The target is a response regulatory domain-containing protein from Rhizobiaceae.

Target sequence: MTYKILIVEDQLLIALHIEDAVMALGHDVVGIAANSQDAMKYAQDCEIALVDVQLQDGITGPTIGAALAQSGATVLFMTANPDLLGEGVPGTLGVISKPIFDLELVGAIQFAADLRSGGDALAPERFKRFEN

Starting minibinder sequence: QRDRRRERRERFRALIRRVLRANKGGSPEQQRRLFELYKAYRERLRNGEDDEASAEEFVAAVRAFIRAQ

Predicted structure:
């Protein structure tokens, strides 16, 4: 399956790196957003969202992720400070802490895609799945 | 024609990476301007506007950004 993936990240080199992994897996990058306003433009077109917690407009990633999940997206977080998410964000899949190695990034995207397809892919070891 | 479009996209991404690595000590404003430029480029690609003229416009904008450093 080819999924429409939104990247919510305000550091362009990191966003380009994530974009490379998404495209290498055969998925479609629908956009790259650096803040809440940009991210919400894709809410109706996004199937999977890769969301940083801290962005240009503050610690807005959790709110963005929750809103995208309510619109039907599979949301995972990538952050240097997973403690900012506490016990998790309702409706979202989970979090992996930065720095993220290439294998972990690919594995996290594959896990999210497989969950949407009904597959059994294992999450990367450093991925913390939220309870829901 | 598809190969030429793909080569243009790959070259532009390589140019952006080169500028970002060279300008890693630049101001937050300069880094934000590059991010906005790349977002605009991405949106044009999604709208099917990936012809040679569009690519030249973005390359010129990046080169103007470099000279302003």
């Amino acid at each position: 399956m080819t999924y429409k993936i939104l990247i919510v990240e305000d550091q362009l080199l990191i966003a380009l790196h994530i974009e490379d992994a998404v495209m290498a897996l055969g998925h479609d990058v629908v956009g790259i957003a650096a803040n809440s306003q940009d991210a919400m433009k894709y809410a109706q077109d996004c199937e999977i969202a890769l969301v940083d917690v801290q962005l240009q407009d503050g610690i807005t990633g959790p709110t963005i992720g929750a809103a995208l999940a309510q619109s039907g997206a599979t949301v995972l977080f990538m952050t240097a400070n997973p403690d900012l998410l506490g016990e998790g964000v309702p409706g979202t899949l989970g979090v992996i802490s930065k720095p993220i190695f290439d294998l972990e990034l690919v594995g996290a995207i594959q896990f999210a895609a497989d969950l949407r397809s009904g597959g059994d892919a294992l999450a990367p070891e450093r991925f913390k799945r939220f309870e829901n | 024609q598809r190969d030429r479009r793909r080569e243009r996209r790959e070259r532009f991404r390589a140019l952006i990476r080169r500028v970002l690595r060279a300008n890693k000590g630049g101001s937050p404003e300069q880094q934000r301007r590059l991010f906005e430029l790349y977002k605009a480029y991405r949106e044009r690609l999604r709208n099917g506007e990936d012809d040679e003229a569009s690519a030249e416009e973005f390359v010129a904008a990046v080169r103007a950004f470099i000279r302003a450093q």

Every structure and binding effect described here is computed, not measured.

## Trial 1: Position 38

Y38F brings a predicted loss in affinity. The binder's Tyr38, on helix 2, rests against the target's Leu12, Leu16 and Ile32 and hydrogen bonds to Glu19. Phenylalanine keeps the leucine contacts but loses Ile32 and, lacking a hydroxyl, the hydrogen bond. A polar link to Glu19 probably matters here.

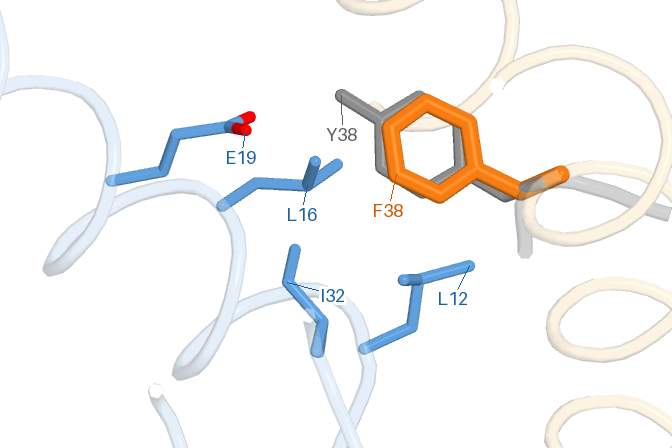
Y38F beside target Leu12, Leu16, Glu19 and Ile32, with the old side chain gray, the new one orange and target residues blue. In every panel, a dashed line is a polar contact in that particular model; the description keeps to bonds found in a majority of the models.

## Trial 2: Position 39

Between K39R and the working design, neither is predicted to bind better. Arginine preserves the lysine's salt bridge to target Asp38 and adds hydrogen bonds to Tyr42 and the Ile32 backbone. It also approaches the target's positive Lys41, which may offset those gains. Lys39 stays.

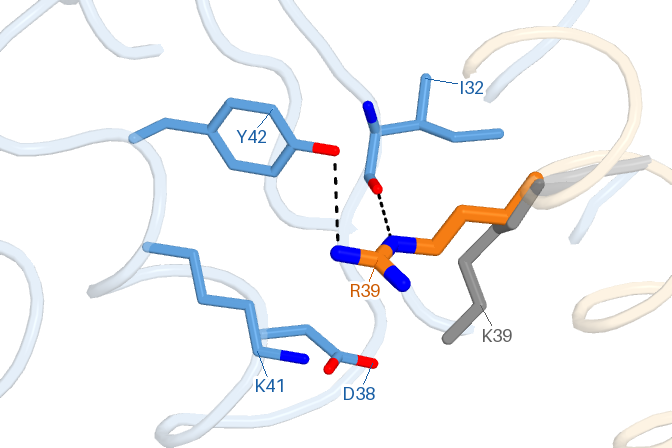
K39R with target Ile32, Asp38, Lys41 and Tyr42.

## Trial 3: Positions 16, 21, 35 and 38

For I16L+R21E+F35M+Y38K, the computed change in binding is a large decrease, and no reliable pose emerges. The binder's Ile16 and Arg21 only graze the target, but its Phe35 lies against the Glu9–Gln11 loop, Leu12, Ile32 and Ala34. Removing that ring along with Tyr38 plausibly hollows out the interface, though no single edit can be blamed.

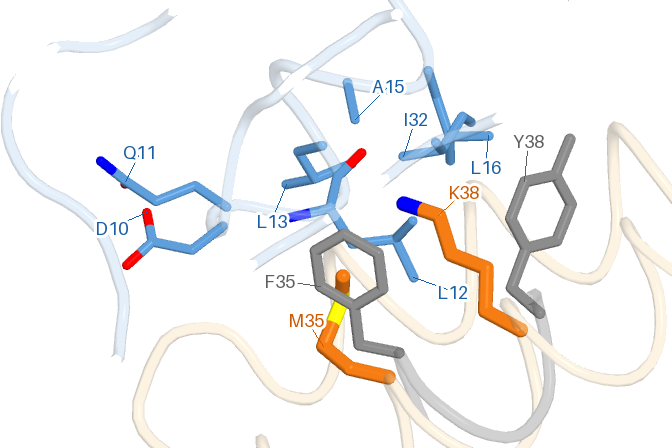
F35M and Y38K laid onto the earlier pose, near target Leu12, Leu16 and Ile32.

## Trial 4: Positions 13, 20, 35 and 42

R13H+L20Y+F35I+R42F is predicted to bind much more weakly than the working design, with no dependable placement on the target. Binder Arg13 had paired with target Glu19 and Asp20, and binder Arg42 with Glu19. Those salt bridges are given up just as the hydrophobic contacts around target Leu12, made by the binder's Leu20 and Phe35, are reshaped. Either disruption could contribute.

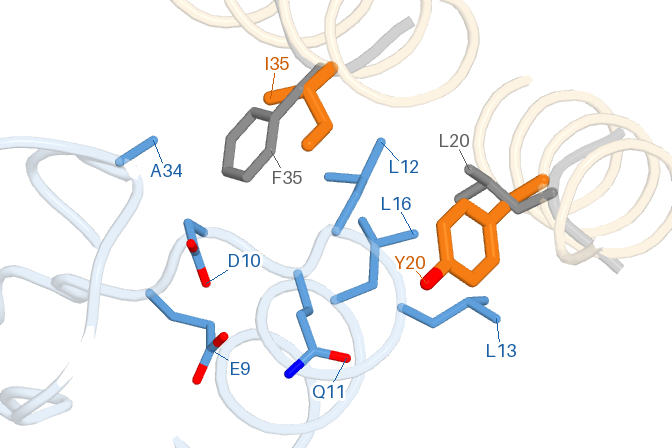
F35I and L20Y laid onto the earlier pose, near target Asp10, Leu12, Leu13 and Ala34.

## Trial 5: Position 43

E43V is expected to bind less avidly than the working design. The binder's Glu43 merely brushes target Tyr42, and valine makes no lasting contact, so the interface explains little. Valine's poorer fit to a helix is one possibility.

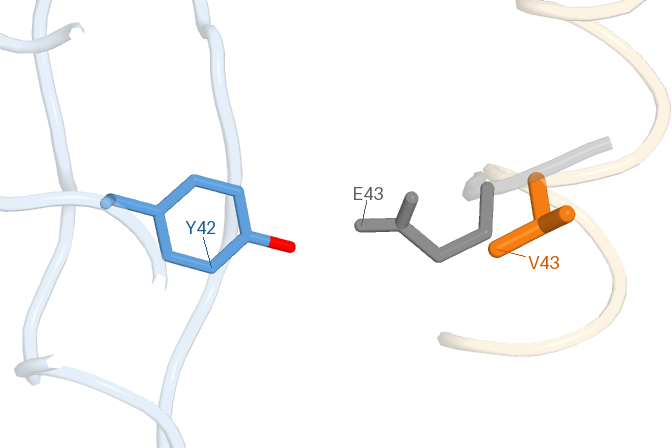
E43V near target Tyr42.

## Trial 6: Positions 13, 17, 35 and 43

The modelled affinity of R13N+R17K+F35M+E43N is lower than the working design's. On binder helix 1, Asn13 offers only a hydrogen bond to target Asp20 in place of the arginine's salt bridges. Lys17 still touches target Leu13 but no longer pairs with Asp20. On helix 2, Met35 reaches only target Leu12 and Ile32, and Asn43 makes no stable contact. Both charge pairing and packing thin out, and their costs cannot be separated.

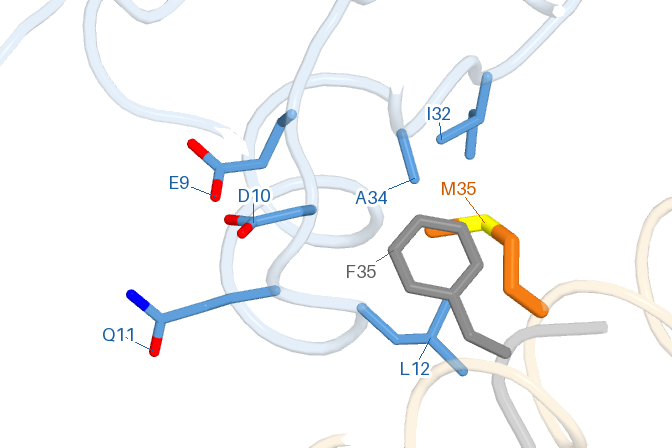
F35M with the target's Glu9–Gln11 loop, Leu12, Ile32 and Ala34.

## Trial 7: Position 46

R46A gives essentially no change in predicted affinity. The binder's Arg46 forms a salt bridge with target Asp45 and a hydrogen bond to the Val30 backbone, and alanine makes neither. These contacts seem dispensable, perhaps because water competes well at the edge of an interface. The working design keeps Arg46.

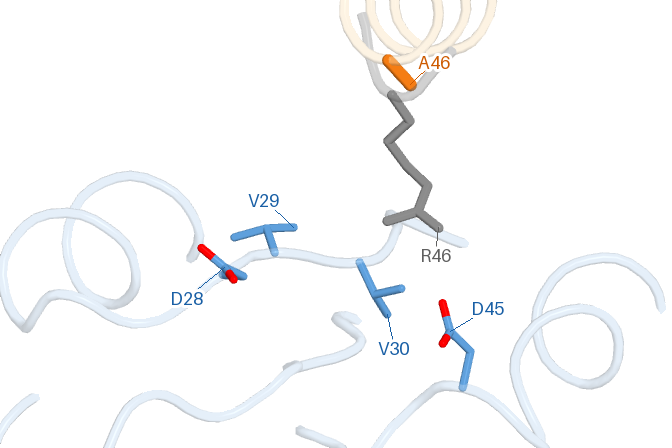
R46A with target Asp28, Val29, Val30 and Asp45.

## Trial 8: Positions 16, 17, 38 and 42

Of I16M+R17I+Y38F+R42H and the working design, the better predicted binder is the working design. The binder's Met16 sits more closely on target Leu12 and Leu16, but its Ile17 forfeits the salt bridge to Asp20. At target Glu19, Phe38 loses the tyrosine's hydrogen bond and His42 reduces a salt bridge to a hydrogen bond. The extra packing apparently cannot make up for weaker polar contacts.

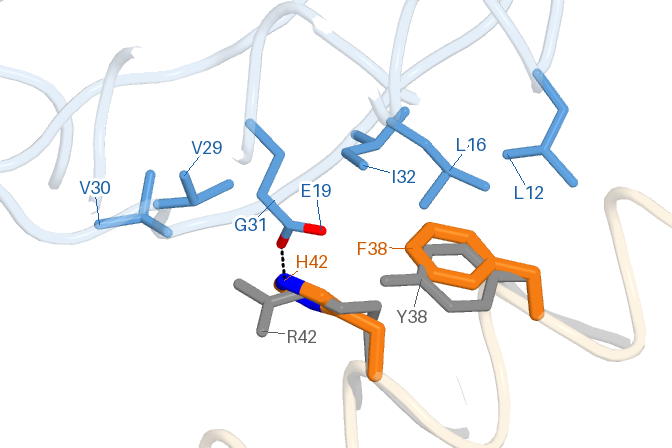
Y38F and R42H with target Leu12, Leu16, Glu19, Val29 and Ile32.

## Trial 9: Positions 17, 35, 38 and 39

With R17I+F35Y+Y38K+K39Y, computed binding decreases sharply and the pose becomes uncertain. The edits remove the binder's salt bridge partners for target Asp20 and Asp38, add a hydroxyl to the closely surrounded Phe35 ring, and replace Tyr38. Their individual effects are unresolved.

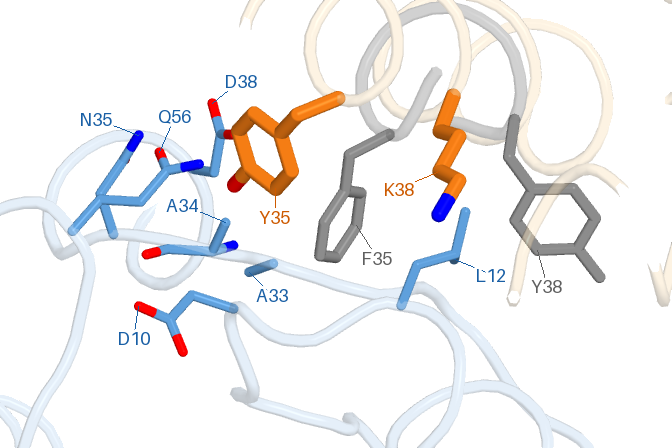
F35Y and Y38K laid onto the earlier pose, near target Asp10, Leu12, Ala34 and Asp38.

## Trial 10: Position 38

Y38E is predicted to bind far more weakly than the working design, and no convincing complex forms. Glutamate would put a negative charge beside target Glu19, where the tyrosine made a hydrogen bond, and would cover the nearby leucines poorly. Repulsion is a likely cause.

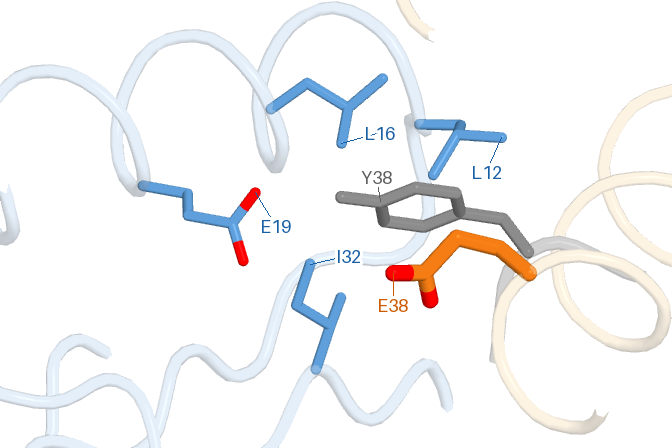
Y38E with target Leu12, Leu16, Glu19 and Ile32.

## Trial 11: Position 35

F35K is expected to bind much less avidly than the working design, with no trustworthy pose. Although the target's Glu9 and Asp10 are close, lysine does not stand in for the ring. The site seems to need a broad nonpolar surface against target Leu12, Ile32 and Ala34.

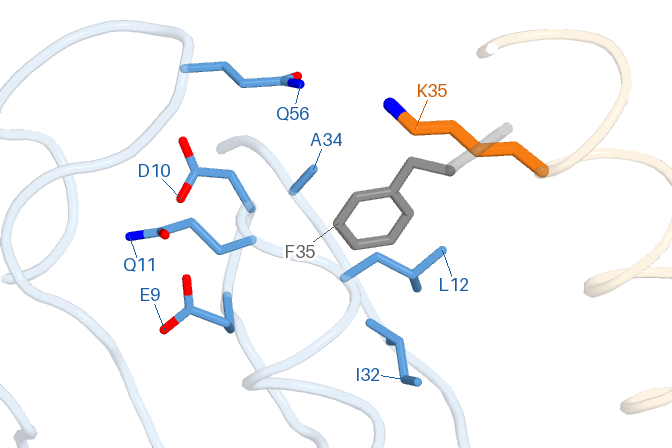
F35K with target Glu9, Asp10, Leu12, Ile32 and Ala34.

## Trial 12: Position 38

The modelled affinity of Y38R is far higher than the working design's. Arginine turns the hydrogen bond with target Glu19 into a salt bridge and stays against Ile32, while giving up the leucine contacts. Elsewhere, binder Gln31 gains hydrogen bonds to target Gln11 and the Leu12 backbone, and binder Glu36 no longer sits close to the like-charged target Asp38.

Taken with phenylalanine and glutamate, this suggests that complementing Glu19 counts for more than an aromatic ring. Lysine appeared here only among other edits, so whether any positive charge would serve is unknown. Y38R becomes the working design.

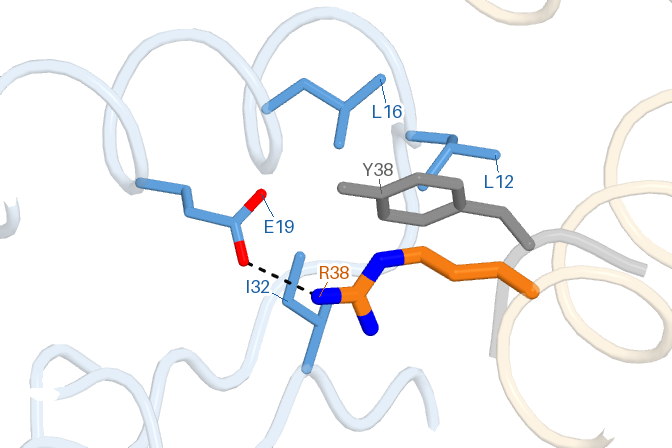
Y38R with target Leu12, Leu16, Glu19 and Ile32.

## Trial 13: Position 23

N23T brings a large predicted loss in affinity and leaves the pose in doubt. The binder's Asn23 has no persistent target contact, so the interface offers no explanation. It may help shape the end of helix 1.

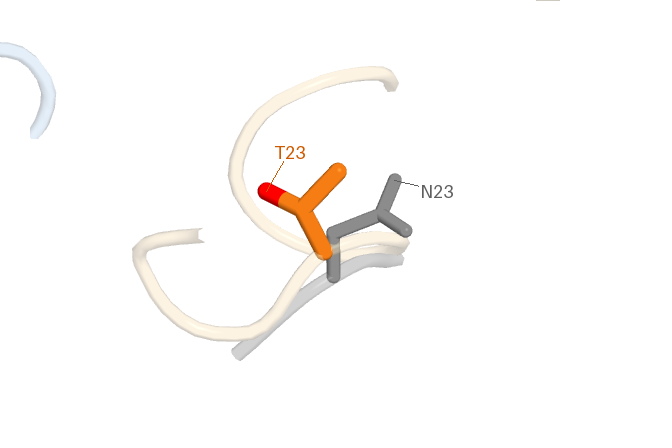
N23T laid onto the earlier pose, with no target residue close enough to draw.

## Trial 14: Positions 13, 20, 35 and 38

Between R13K+L20R+F35K+R38L and the working design, the predictions strongly favor the working design, and the variant finds no credible pose. Charges replace the binder's hydrophobic Leu20 and Phe35 around target Leu12, while leucine at 38 cannot pair with Glu19. F35K was already very damaging alone, so this says little about the other edits.

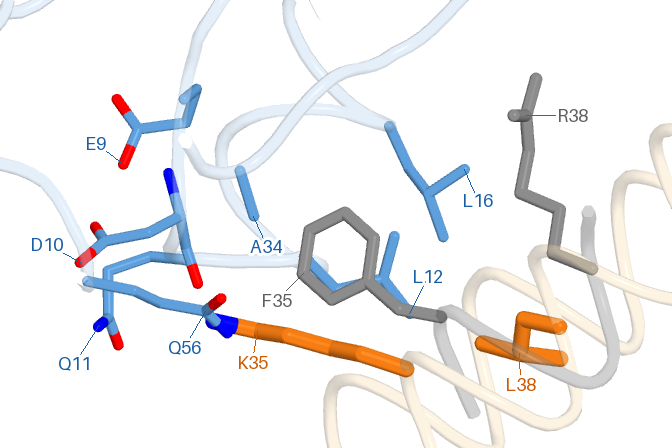
F35K and R38L laid onto the earlier pose, near target Asp10, Leu12, Leu16 and Ala34.

## Trial 15: Position 21

For R21Q, the computed change in binding is a decrease. In the working design, binder Arg21 now lies against target Leu13, and glutamine does too, so the contacts do not account for the loss. Its shorter nonpolar stem may cover the leucine less well.

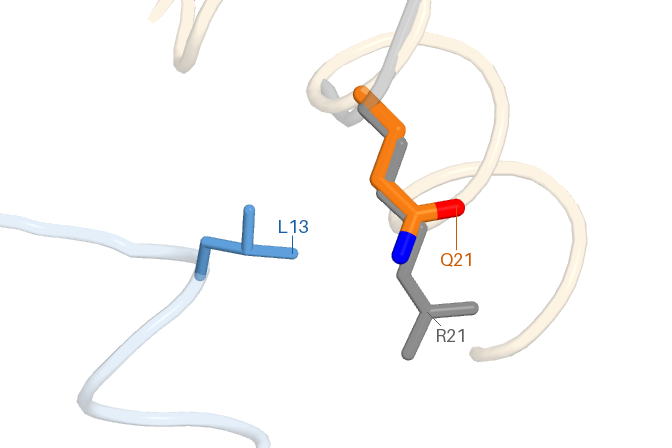
R21Q beside target Leu13.

## Trial 16: Positions 21, 31, 39 and 45

R21L+Q31N+K39Q+L45Y is predicted to bind more strongly than the working design. The binder's Leu21 gives target Leu13 a wholly nonpolar partner. Asn31 keeps the hydrogen bond to the target's Leu12 backbone and trades the one to Gln11 for one to the Asp10 backbone. Gln39 exchanges the salt bridge with target Asp38 for a hydrogen bond to the Ile32 backbone, and removes a positive charge near Lys41.

The binder's Tyr45, like the leucine before it, has no regular target contact, while its Arg42 gains a hydrogen bond to the target's Val30 backbone. Backbone recognition may contribute, but no edit is tested alone. All four are carried forward.

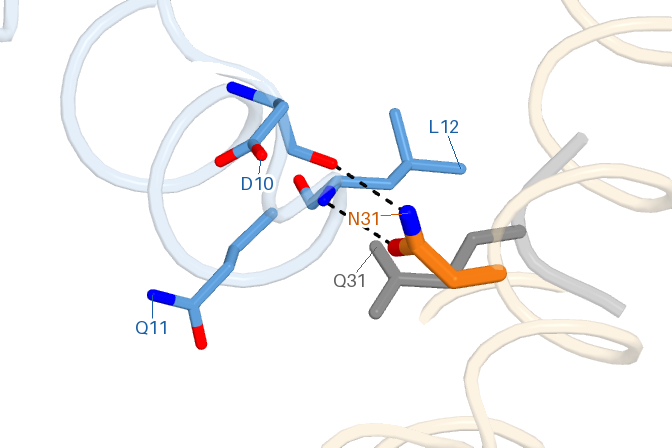
Q31N with target Asp10, Gln11 and Leu12.

## Trial 17: Position 9

R9Y is expected to bind far less avidly than the working design. Neither side chain holds a contact with the target. Binder Asn31 loses its hydrogen bond to the target's Asp10 backbone and binder Arg17 gains contact with Leu13, but these shifts hardly explain so large a drop. Arg9 stays.

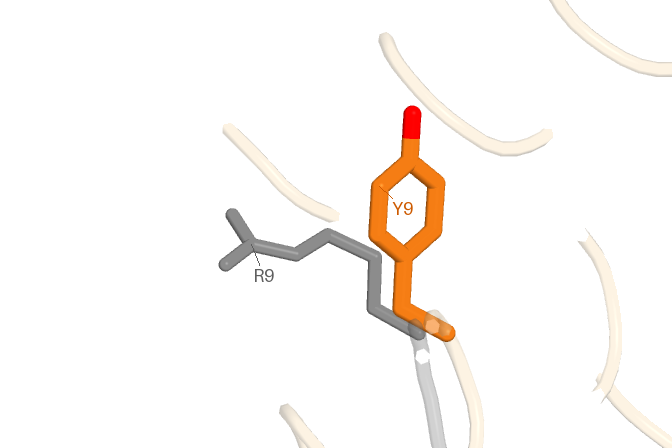
R9Y, with no target residue close enough to draw.

## What the target wants

The best design comes from trial 16 and carries R21L+Q31N+Y38R+K39Q+L45Y. It is predicted to bind far better than the starting design, with a confidently modelled interface.

Final sequence: QRDRRRERRERFRALIRRVLLANKGGSPEQNRRLFELRQAYRERYRNGEDDEASAEEFVAAVRAFIRAQ

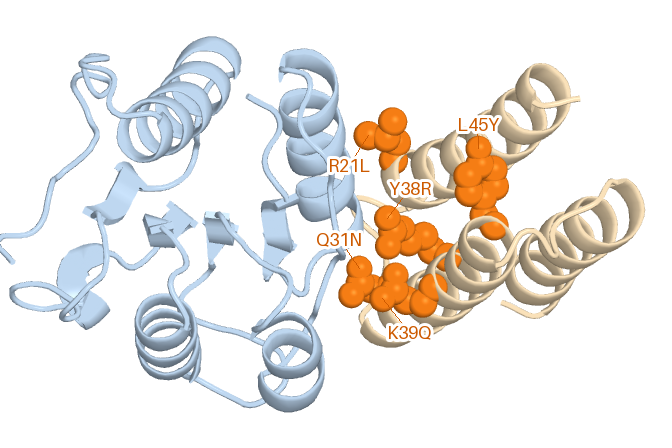
The final complex, with the target pale blue, the binder pale orange and side chains that differ from the start as orange spheres.

The predictions favor a hydrophobic center flanked by positive charge. Binder Phe35 covers target Leu12, Ile32 and Ala34, and the binder's Leu20 and Leu21 meet the Leu12–Leu13 patch. Arginine at 38, paired with target Glu19, is the clearest single gain, while binder Arg13 and Arg17 supply further salt bridges to that acidic helix. The binder's Asn31, Gln39 and Arg42 hydrogen bond to the target backbone, though their separate worth is untested. Salt bridges from positions 39 and 46 appear optional.

The predictions argue against lysine at 35, glutamate or phenylalanine at 38, glutamine at 21, and combinations that strip away the helix 1 arginines. They also favor leaving the binder's Arg9, Asn23 and Glu43 alone, since replacing each lowers predicted binding despite little or no contact with the target.